# Fitting a minibinder to a leucine- and lysine-rich surface

A helix that exposes leucines and alanines among lysines poses a mixed chemical problem. A partner has to cover the nonpolar side chains while leaving the neighbouring charges either in water or paired with polar groups. The site examined here, on a DUF4142 domain-containing protein from Pseudomonadota, was of this kind.

Target sequence (possibly one domain of the protein): MGATTAAPMGATSGAMPGKNMRADAGMLRDIAHANLAEIATGKLAAEKATNPKVKEFAQQMVDDHTKALDEVNQLAQTKDVKLPTEPDLKHKASMAKLKLMSGNTFDKSYVKNAGVGDHVATEKLLMKTQSTARDADVKALAGKMLPVVQGHLKHARELDGMVAAK

Starting minibinder: MAEQVAFAERMVRKILSLPRLREYAEEAAGDSDSVEGLLRIILRVLARFEDEFTPEEREQLRRYLAQ

Computed backbone of the complex, before any changes:
Amino acid sequence: MGATTAAPMGATSGAMPGKNMRADAGMLRDIAHANLAEIATGKLAAEKATNPKVKEFAQQMVDDHTKALDEVNQLAQTKDVKLPTEPDLKHKASMAKLKLMSGNTFDKSYVKNAGVGDHVATEKLLMKTQSTARDADVKALAGKMLPVVQGHLKHARELDGMVAAK
Amino acid sequence: MAEQVAFAERMVRKILSLPRLREYAEEAAGDSDSVEGLLRIILRVLARFEDEFTPEEREQLRRYLAQ
Repeated sequence: MGATTAAPMGATSGAMPGKNMRADAGMLRDIAHANLAEIATGKLAAEKATNPKVKEFAQQMVDDHTKALDEVNQLAQTKDVKLPTEPDLKHKASMAKLKLMSGNTFDKSYVKNAGVGDHVATEKLLMKTQSTARDADVKALAGKMLPVVQGHLKHARELDGMVAAK
Repeated sequence: MAEQVAFAERMVRKILSLPRLREYAEEAAGDSDSVEGLLRIILRVLARFEDEFTPEEREQLRRYLAQ
């Protein structure tokens, strides 16, 4: 074998399916965490936010990220990758803080952190996944999600400017 | 880190269950998105409503904030 990349890396164990998936599994798990966080935080904001535009945005986050998470879960299942079912510790703490807030303070914090901050991080993650994932389906998933996340980020930035003016 | 988050979540549930604590916490909440920031909000509530927290809860909060 002259080219180690022409075949599964010389490691021929059938017990470890998808050597490409070992590298990509972390990216899928990170994408799953991002969607779980937006869904959970979006449900909270759909209930608690006071600004109607923020409530509407929050519901869109629930709907869009639920659809995205379903696609991530389906791909992970076909690739035998175990995904998280809850937000990570950082986002659990962020949600606990948001539960203590209300009114304009809640709206500002949600839009700034979950709207803008988290979508900046997810955009970066999806761009990296699209460019570096070895599995074609993982790469394609990131490419499909990226414009949706970019649209969310644009909307979140507009809302952030609006709620910050108050 | 997991233990601090679980403790903070438990304290938030207590605060939300008691209307006077909930109202005060809403006024005390800041912009920080960190676990330490959340623990400091809890500390402010505890300092105002000490009798609503057990000695164990007060000591655990002090330990986490000293880290």

Every structure and binding outcome below came from prediction, and nothing was measured. A script chose the swaps, applying each step to the best design so far, called the incumbent. The binder had 67 residues, and every residue named below with a higher number belongs to the target.

In the starting model, the binder's first helix laid V5 against target L89, alongside M1 and A2, and placed V12, I15 and L16 around target L100. The second helix reached target M101 and S102. The following loop offered backbone hydrogen bonds to target K97, against which L38 and I41 of the third helix also rested.

## Step 1: A to S at position 29

Binder A29, at the end of the second helix, lay against target M101. With serine in its place, predicted affinity fell sharply, and the starting design remained the incumbent. The variant could not be placed reliably on the target. A hydroxyl beside methionine may have lost water without finding a partner, although no dependable contacts were available to check this.

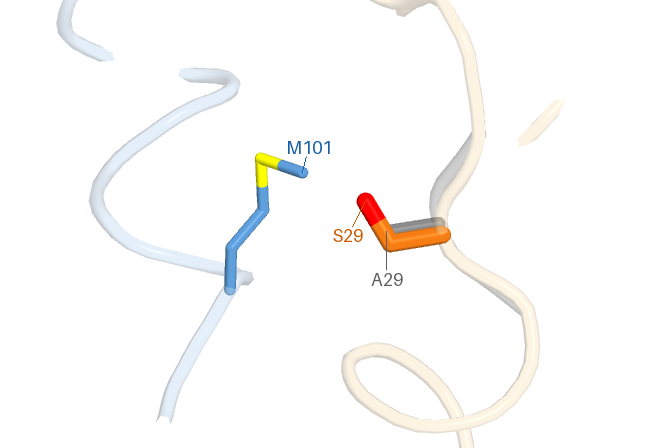
The swap of A to S at position 29 near target M101, with the old side chain gray, the new one orange and target residues blue. Throughout, dashed lines are the polar contacts of just the one model drawn; the text follows the consensus of the predictions, so the two can differ.

## Step 2: M to I at position 1, V to L at position 5, G to L at position 30

Binder M1 and V5 both touched target L89, while the backbone of G30 hydrogen-bonded to target K97. Predicted affinity fell, and the swaps were dropped. No trustworthy binding arrangement emerged. Glycine permits backbone angles that leucine disfavours, so strain in the loop was one possibility, but the other two swaps could equally have contributed.

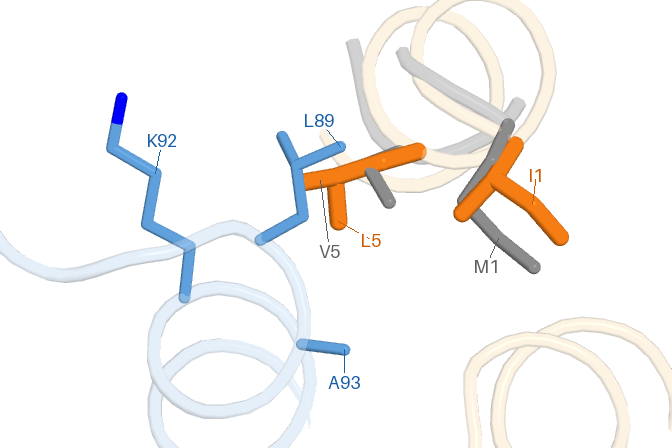
V to L at position 5 and M to I at position 1, with target L89, K92 and A93.

## Step 3: L to A at position 16

Binder L16, in the first helix, pressed against target K99 and L100. Trimming it to alanine produced a large rise in predicted affinity, and this variant became the incumbent.

A16 only grazed the same residues. Elsewhere, binder R22 now leaned on target L100 and hydrogen-bonded to its backbone, while binder D31 lost its backbone bond to target K97. The leucine had perhaps crowded this edge of the interface, so that removing it let the second helix settle around L100. A side chain can touch the target and still be too large for its place.

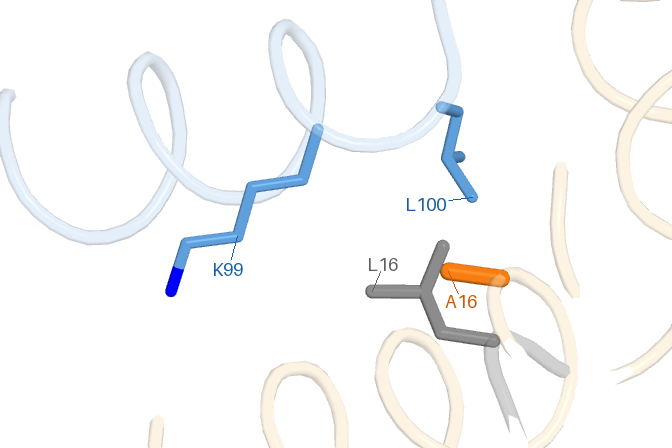
L to A at position 16, beside target K99 and L100.

## Step 4: L to V at position 21, E to D at position 26, L to I at position 38

Binder L21 had no lasting contact with the target. E26 touched target M101 and T105 and hydrogen-bonded to the backbone of S102, and binder L38 lay on target A93 and K97. Predicted affinity fell steeply, leaving the incumbent in place.

The binder adopted a different orientation. D26 hydrogen-bonded to the backbone of target L89 but sat against the like-charged D88, I38 met target L89, K92 and A93, and V21 stayed out of contact. Charge repulsion and the departure from S102 were plausible costs, though neither was isolated here.

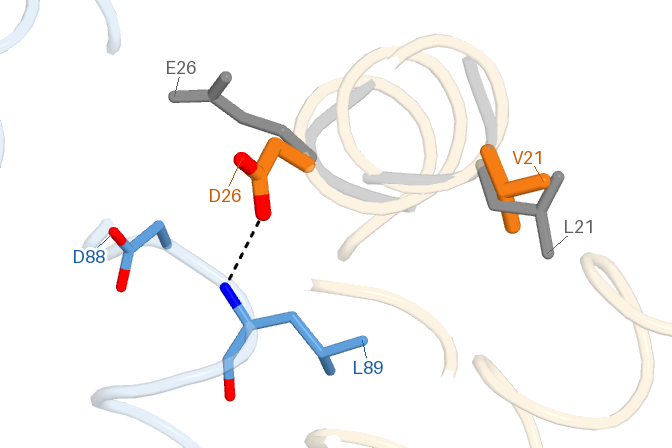
E to D at position 26 and L to V at position 21, with target D88 and L89 and the earlier binder superimposed on the variant.

## Step 5: K to R at position 14, A to E at position 25, V to L at position 35

Binder K14 made no steady target contact, A25 rested on target L100, and V35 brushed target L89 and A93. The result was a large fall in predicted affinity, and none of the swaps was kept. The complex was too uncertain to interpret. Bringing a carboxylate toward a leucine was one suspect among the three changes.

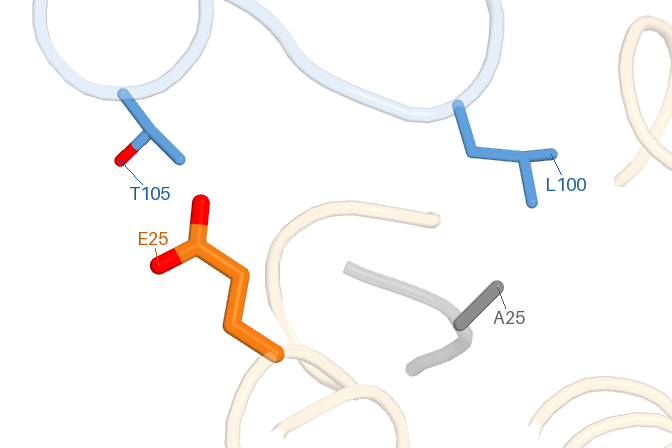
A to E at position 25, with target L100 and T105.

## Step 6: A to E at position 25

Here only binder A25, the small neighbour of target L100, was replaced. Predicted affinity again fell far below the incumbent's, with no well-defined binding mode. The glutamate was therefore sufficient to cause such a loss in this background, without the other swaps of step 5. Presumably the second helix, as it then sat, could not accommodate a long, charged side chain there.

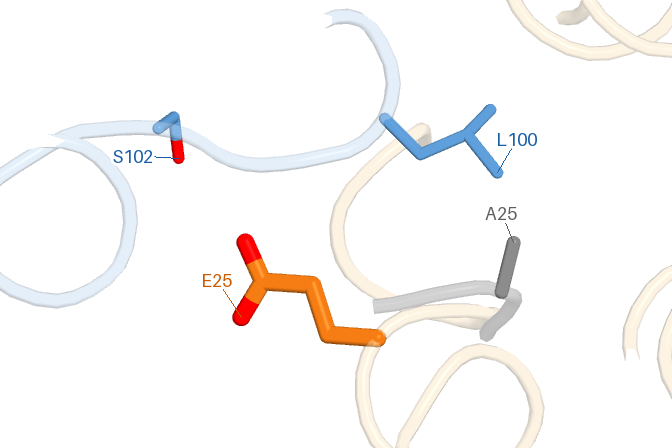
A to E at position 25, with target L100 and S102.

## Step 7: V to I at position 12, D to V at position 33, L to R at position 38

Binder V12 touched target A96 and L100, and L38 covered target A93 and K97. Binder D33 lay against target S94, formed a salt bridge with K97 and hydrogen-bonded to N113. Together the swaps made predicted affinity fall heavily, and they were discarded.

The model gave no reliable new contacts. Removing an acid and adding an arginine near target K97 could have turned attraction into repulsion, but the share of each swap was unknown.

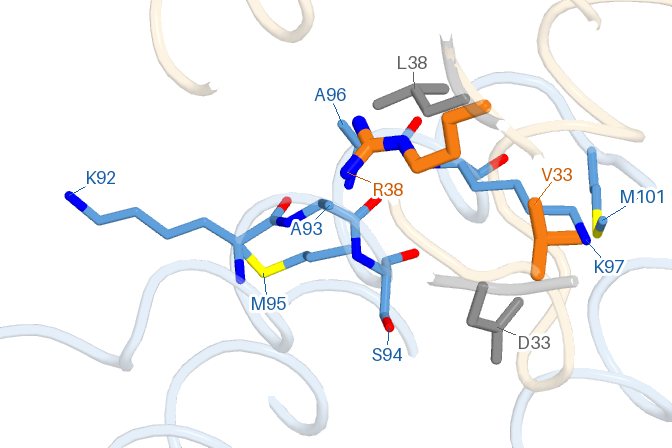
D to V at position 33 and L to R at position 38, with target residues including A93, S94 and K97.

## Step 8: E to D at position 26, V to L at position 35, L to I at position 38

Binder E26 engaged target M101, S102 and T105, V35 lightly touched target L89 and A93, and L38 sat on target A93 and K97. Predicted affinity fell by a wide margin, and the incumbent stood. No convincing placement was found. Each swap preserved chemical class while altering length or branching, which suggested that shape mattered at one or more of these positions.

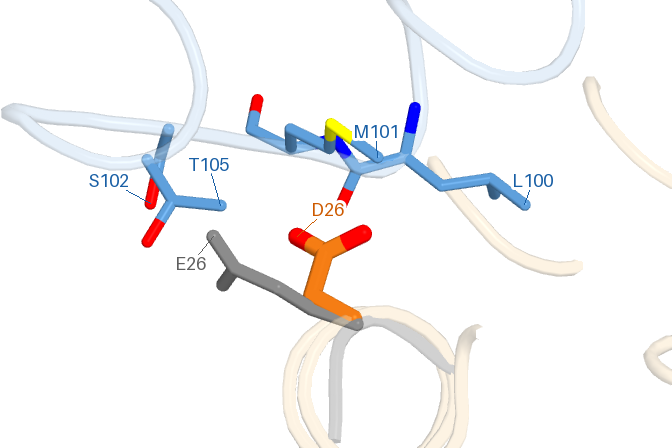
E to D at position 26, with target L100, M101, S102 and T105.

## Step 9: E to V at position 9, A to S at position 16, A to R at position 25

Binder E9 skimmed target K92 and A96, A16 skimmed target K99 and L100, and A25 lay more firmly on L100. A steep fall in predicted affinity followed, so the set was rejected. The binder's position was unresolved. Losing an acid and gaining an arginine may have been unfavourable opposite so many lysines, as may the added bulk at position 25.

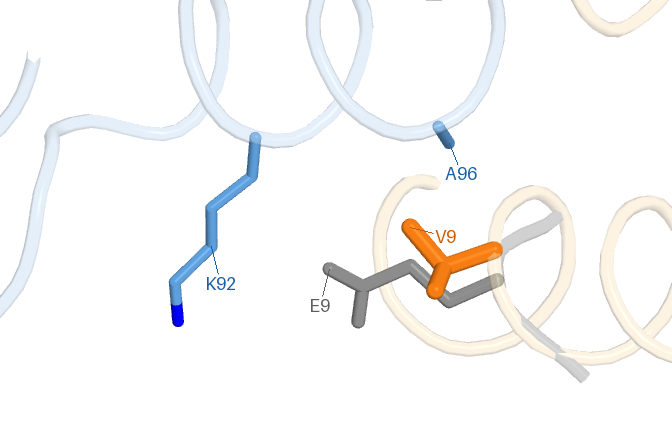
E to V at position 9, near target K92 and A96.

## Step 10: E to D at position 26

Binder E26, which touched target M101 and T105 and bonded to the S102 backbone, was shortened by one methylene. Predicted affinity fell sharply, and glutamate was retained.

D26 still touched target M101 and hydrogen-bonded to both the backbone and side chain of S102. Binder A29 regained target M101, and D31 regained its backbone bond to target K97. However, binder R22 let go of target L100, and V5 lost target K92. The shorter acid may have drawn the binder toward S102 at the expense of packing elsewhere. This swap could also have contributed to the losses in steps 4 and 8.

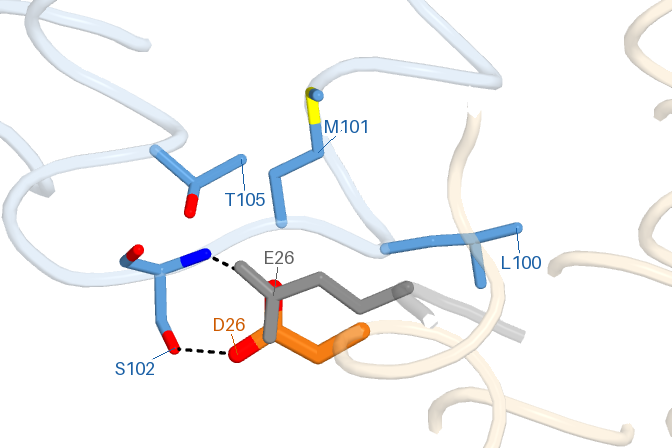
E to D at position 26, among target L100, M101, S102 and T105.

## Step 11: A to E at position 25, L to I at position 38, F to L at position 53

Binder A25 touched target L100, L38 touched target A93 and K97, and F53 occupied a loop with no steady target contact. Predicted affinity rose greatly, and all three swaps joined A16 in the new incumbent.

The binder shifted on the target. E25 now lay against target M101, S102 and T105, hydrogen-bonding to the backbone and side chain of S102. I38 touched target K90 as well as A93 and K97, while L53 remained outside the interface. Binder L21 and A28 took over from R22 on target L100, the A28 backbone bonded to target K97, and binder E26 left target M101.

The glutamate that had been harmful in step 6 thus found polar partners. One or both accompanying swaps probably enabled the shift, but their roles were not separated.

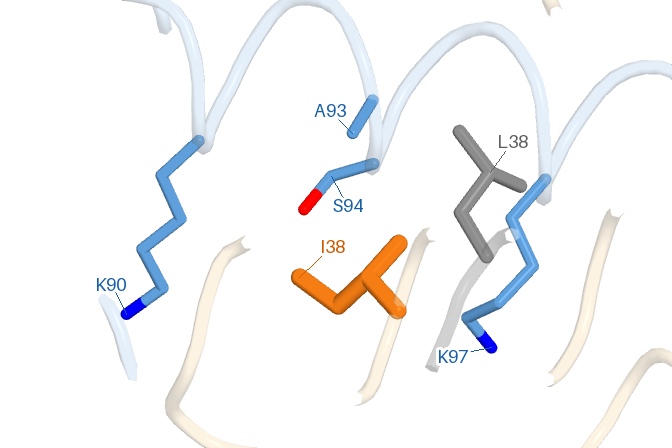
L to I at position 38, with target K90, A93, S94 and K97 and the earlier binder superimposed on the variant.

## Step 12: E to R at position 9

Binder E9 made only glancing contact with target K92 and A96. When its charge was reversed, predicted affinity fell markedly, and the swap was dropped. The variant had no dependable bound arrangement. Repulsion between arginine and target K92 was a reasonable explanation, since charges interact without close packing.

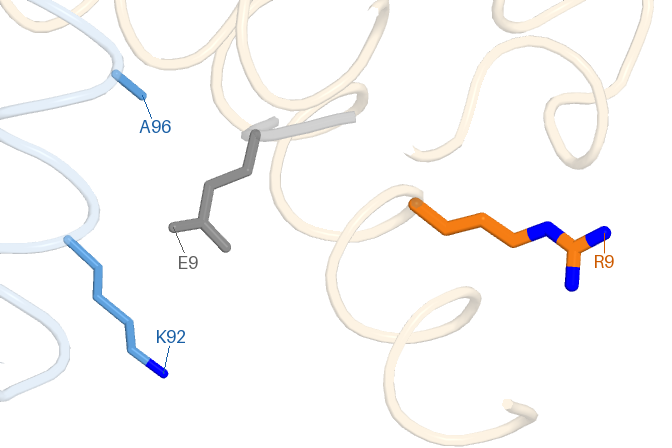
E to R at position 9, near target K92 and A96.

## Step 13: E to V at position 9, A to S at position 28, D to S at position 31

Binder E9 bordered target K92 and A96, and A28 touched target L100 while its backbone bonded to K97. Binder D31 formed a salt bridge with target K112 and a hydrogen bond with N113. This combination brought a large fall in predicted affinity and was not carried forward.

V9 kept the same faint contacts, S28 merely brushed target M101, and S31 scarcely reached K112. Binder V5 also lost target K92. The loosened hold on K97, L100 and K112, together with the removal of two acids, probably explained the decline.

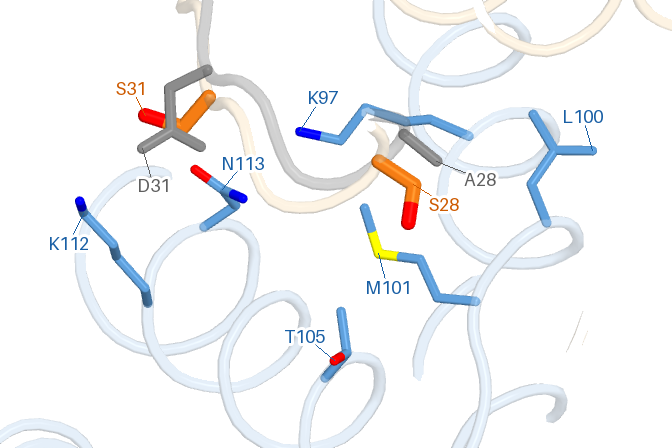
A to S at position 28 and D to S at position 31, with target residues including K97, L100, K112 and N113.

## Step 14: I to V at position 15, E to L at position 25, V to L at position 35

Binder I15 rested on target L100, E25 bonded to target S102 while touching M101 and T105, and V35 lay against target L89 and K90. Predicted affinity fell a long way, and the incumbent was unchanged. The new contacts could not be established. Leucine cannot make the side-chain hydrogen bonds of glutamate, a likely cost, though altered packing at positions 15 and 35 may have added to it.

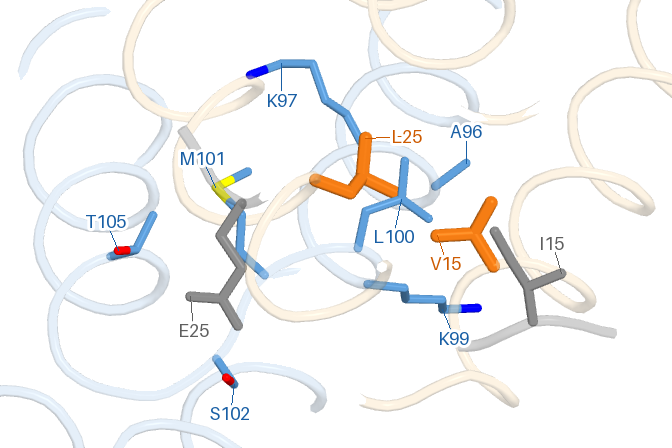
E to L at position 25 and I to V at position 15, with target residues including L100, M101, S102 and T105.

## Step 15: E to A at position 25

Binder E25, the partner of target M101, S102 and T105, was returned to its original alanine. Predicted affinity fell strongly, so E25 stayed. The revertant lacked a credible binding mode, showing that I38 and L53 did not deliver the gain of step 11 by themselves. Read with step 6, this implied mutual dependence: alanine was favoured before those swaps and glutamate after them, probably because it could then reach S102.

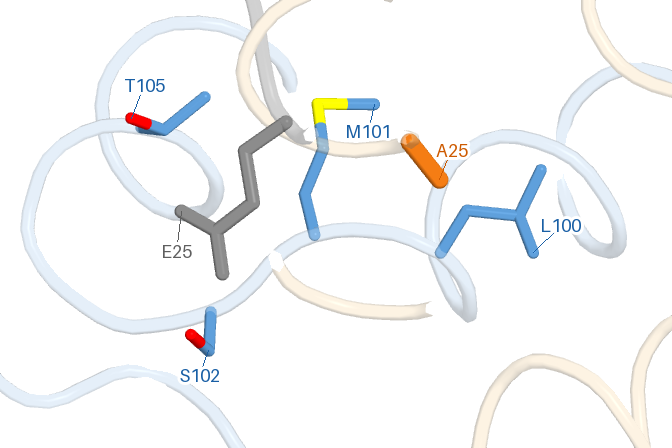
E to A at position 25, with target L100, M101, S102 and T105.

## Step 16: E to Q at position 25, G to Y at position 30, I to Y at position 38

Binder E25 hydrogen-bonded to target S102, the G30 backbone bonded to target K97, and I38 fitted against target K90, A93 and K97. The fall in predicted affinity was large, and the swaps were set aside. The geometry of the complex was uncertain. Two aromatic rings may have overcrowded the surroundings of K97, and glutamine may have been a weaker partner for S102.

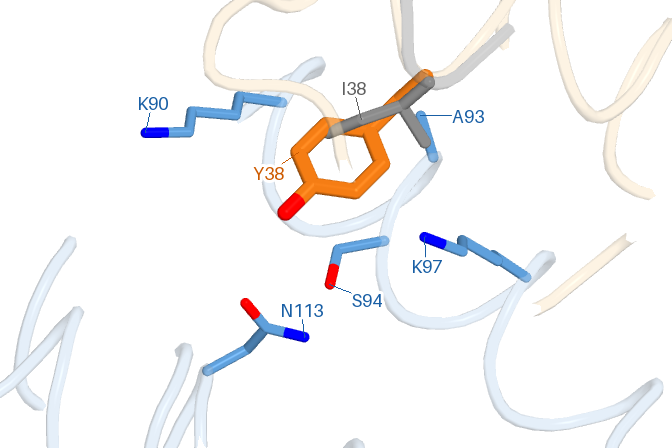
I to Y at position 38, with target K90, A93, S94, K97 and N113.

## Step 17: A to E at position 29

Binder A29 by now only grazed target K97, M101 and T105. With glutamate there, predicted affinity fell substantially, and alanine was kept.

E29 found no steady partner. Binder V12 lost target A96, D31 lost its hydrogen bond to target N113, and D33 lost its backbone bond to target K90. These scattered losses suggested a disturbed seating of the binder. As in step 1, the position appeared to prefer a small nonpolar residue.

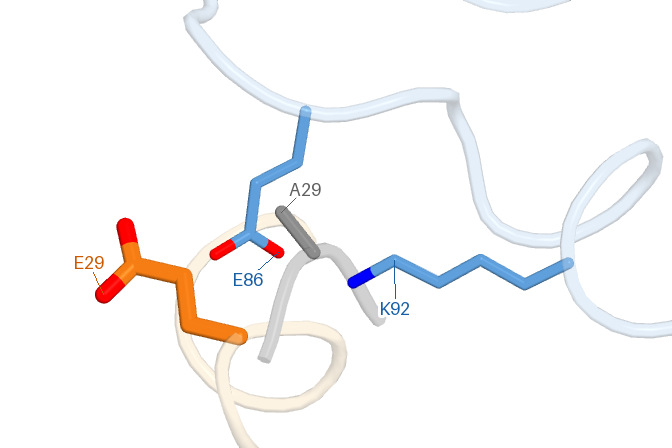
A to E at position 29, with target E86 and K92 and the earlier binder superimposed on the variant.

## The resulting design and the preferences of the site

The best design was that of step 11, with predicted affinity far above the start. It carried L to A at position 16, A to E at position 25, L to I at position 38 and F to L at position 53, and its interface was modelled with confidence.

Final sequence: MAEQVAFAERMVRKIASLPRLREYEEEAAGDSDSVEGILRIILRVLARFEDELTPEEREQLRRYLAQ

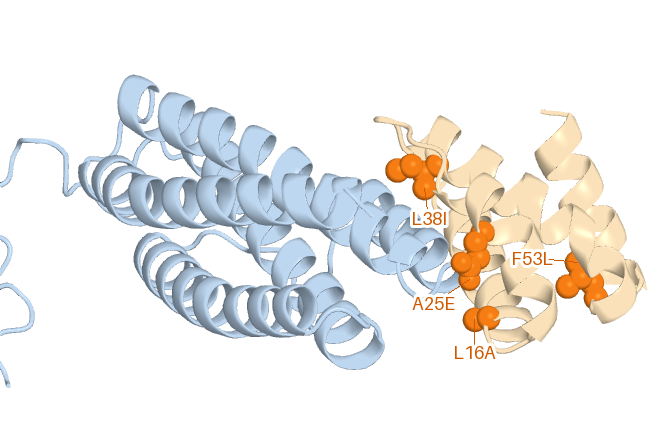
The whole final complex, with the target pale blue, the binder pale orange and side chains that differ from the start as orange spheres.

The predictions favoured close nonpolar cover of the target helix. Binder M1, A2, V5 and V35 surrounded target L89, while binder V12, I15, L21, A28, I42 and V45 gathered around target L100. Target K97 was held by packing from binder I38, I41 and I42 and by backbone hydrogen bonds from A28 and G30. Acids served the polar margins, with binder E25 at target S102 and D31 at target K112 and N113. Many of these roles rested on modelled contacts or combined swaps alone.

Single swaps gave firmer guidance. The predictions favoured alanine over leucine at binder position 16, and glutamate at 25 only in the company of I38 and L53. They disfavoured serine or glutamate at 29, arginine at 9 and, in the earlier orientation, a shortened acid at 26. Combined swaps argued more tentatively against bulky residues at 30, arginine or tyrosine at 38, and removal of the loop acids facing this lysine-rich surface.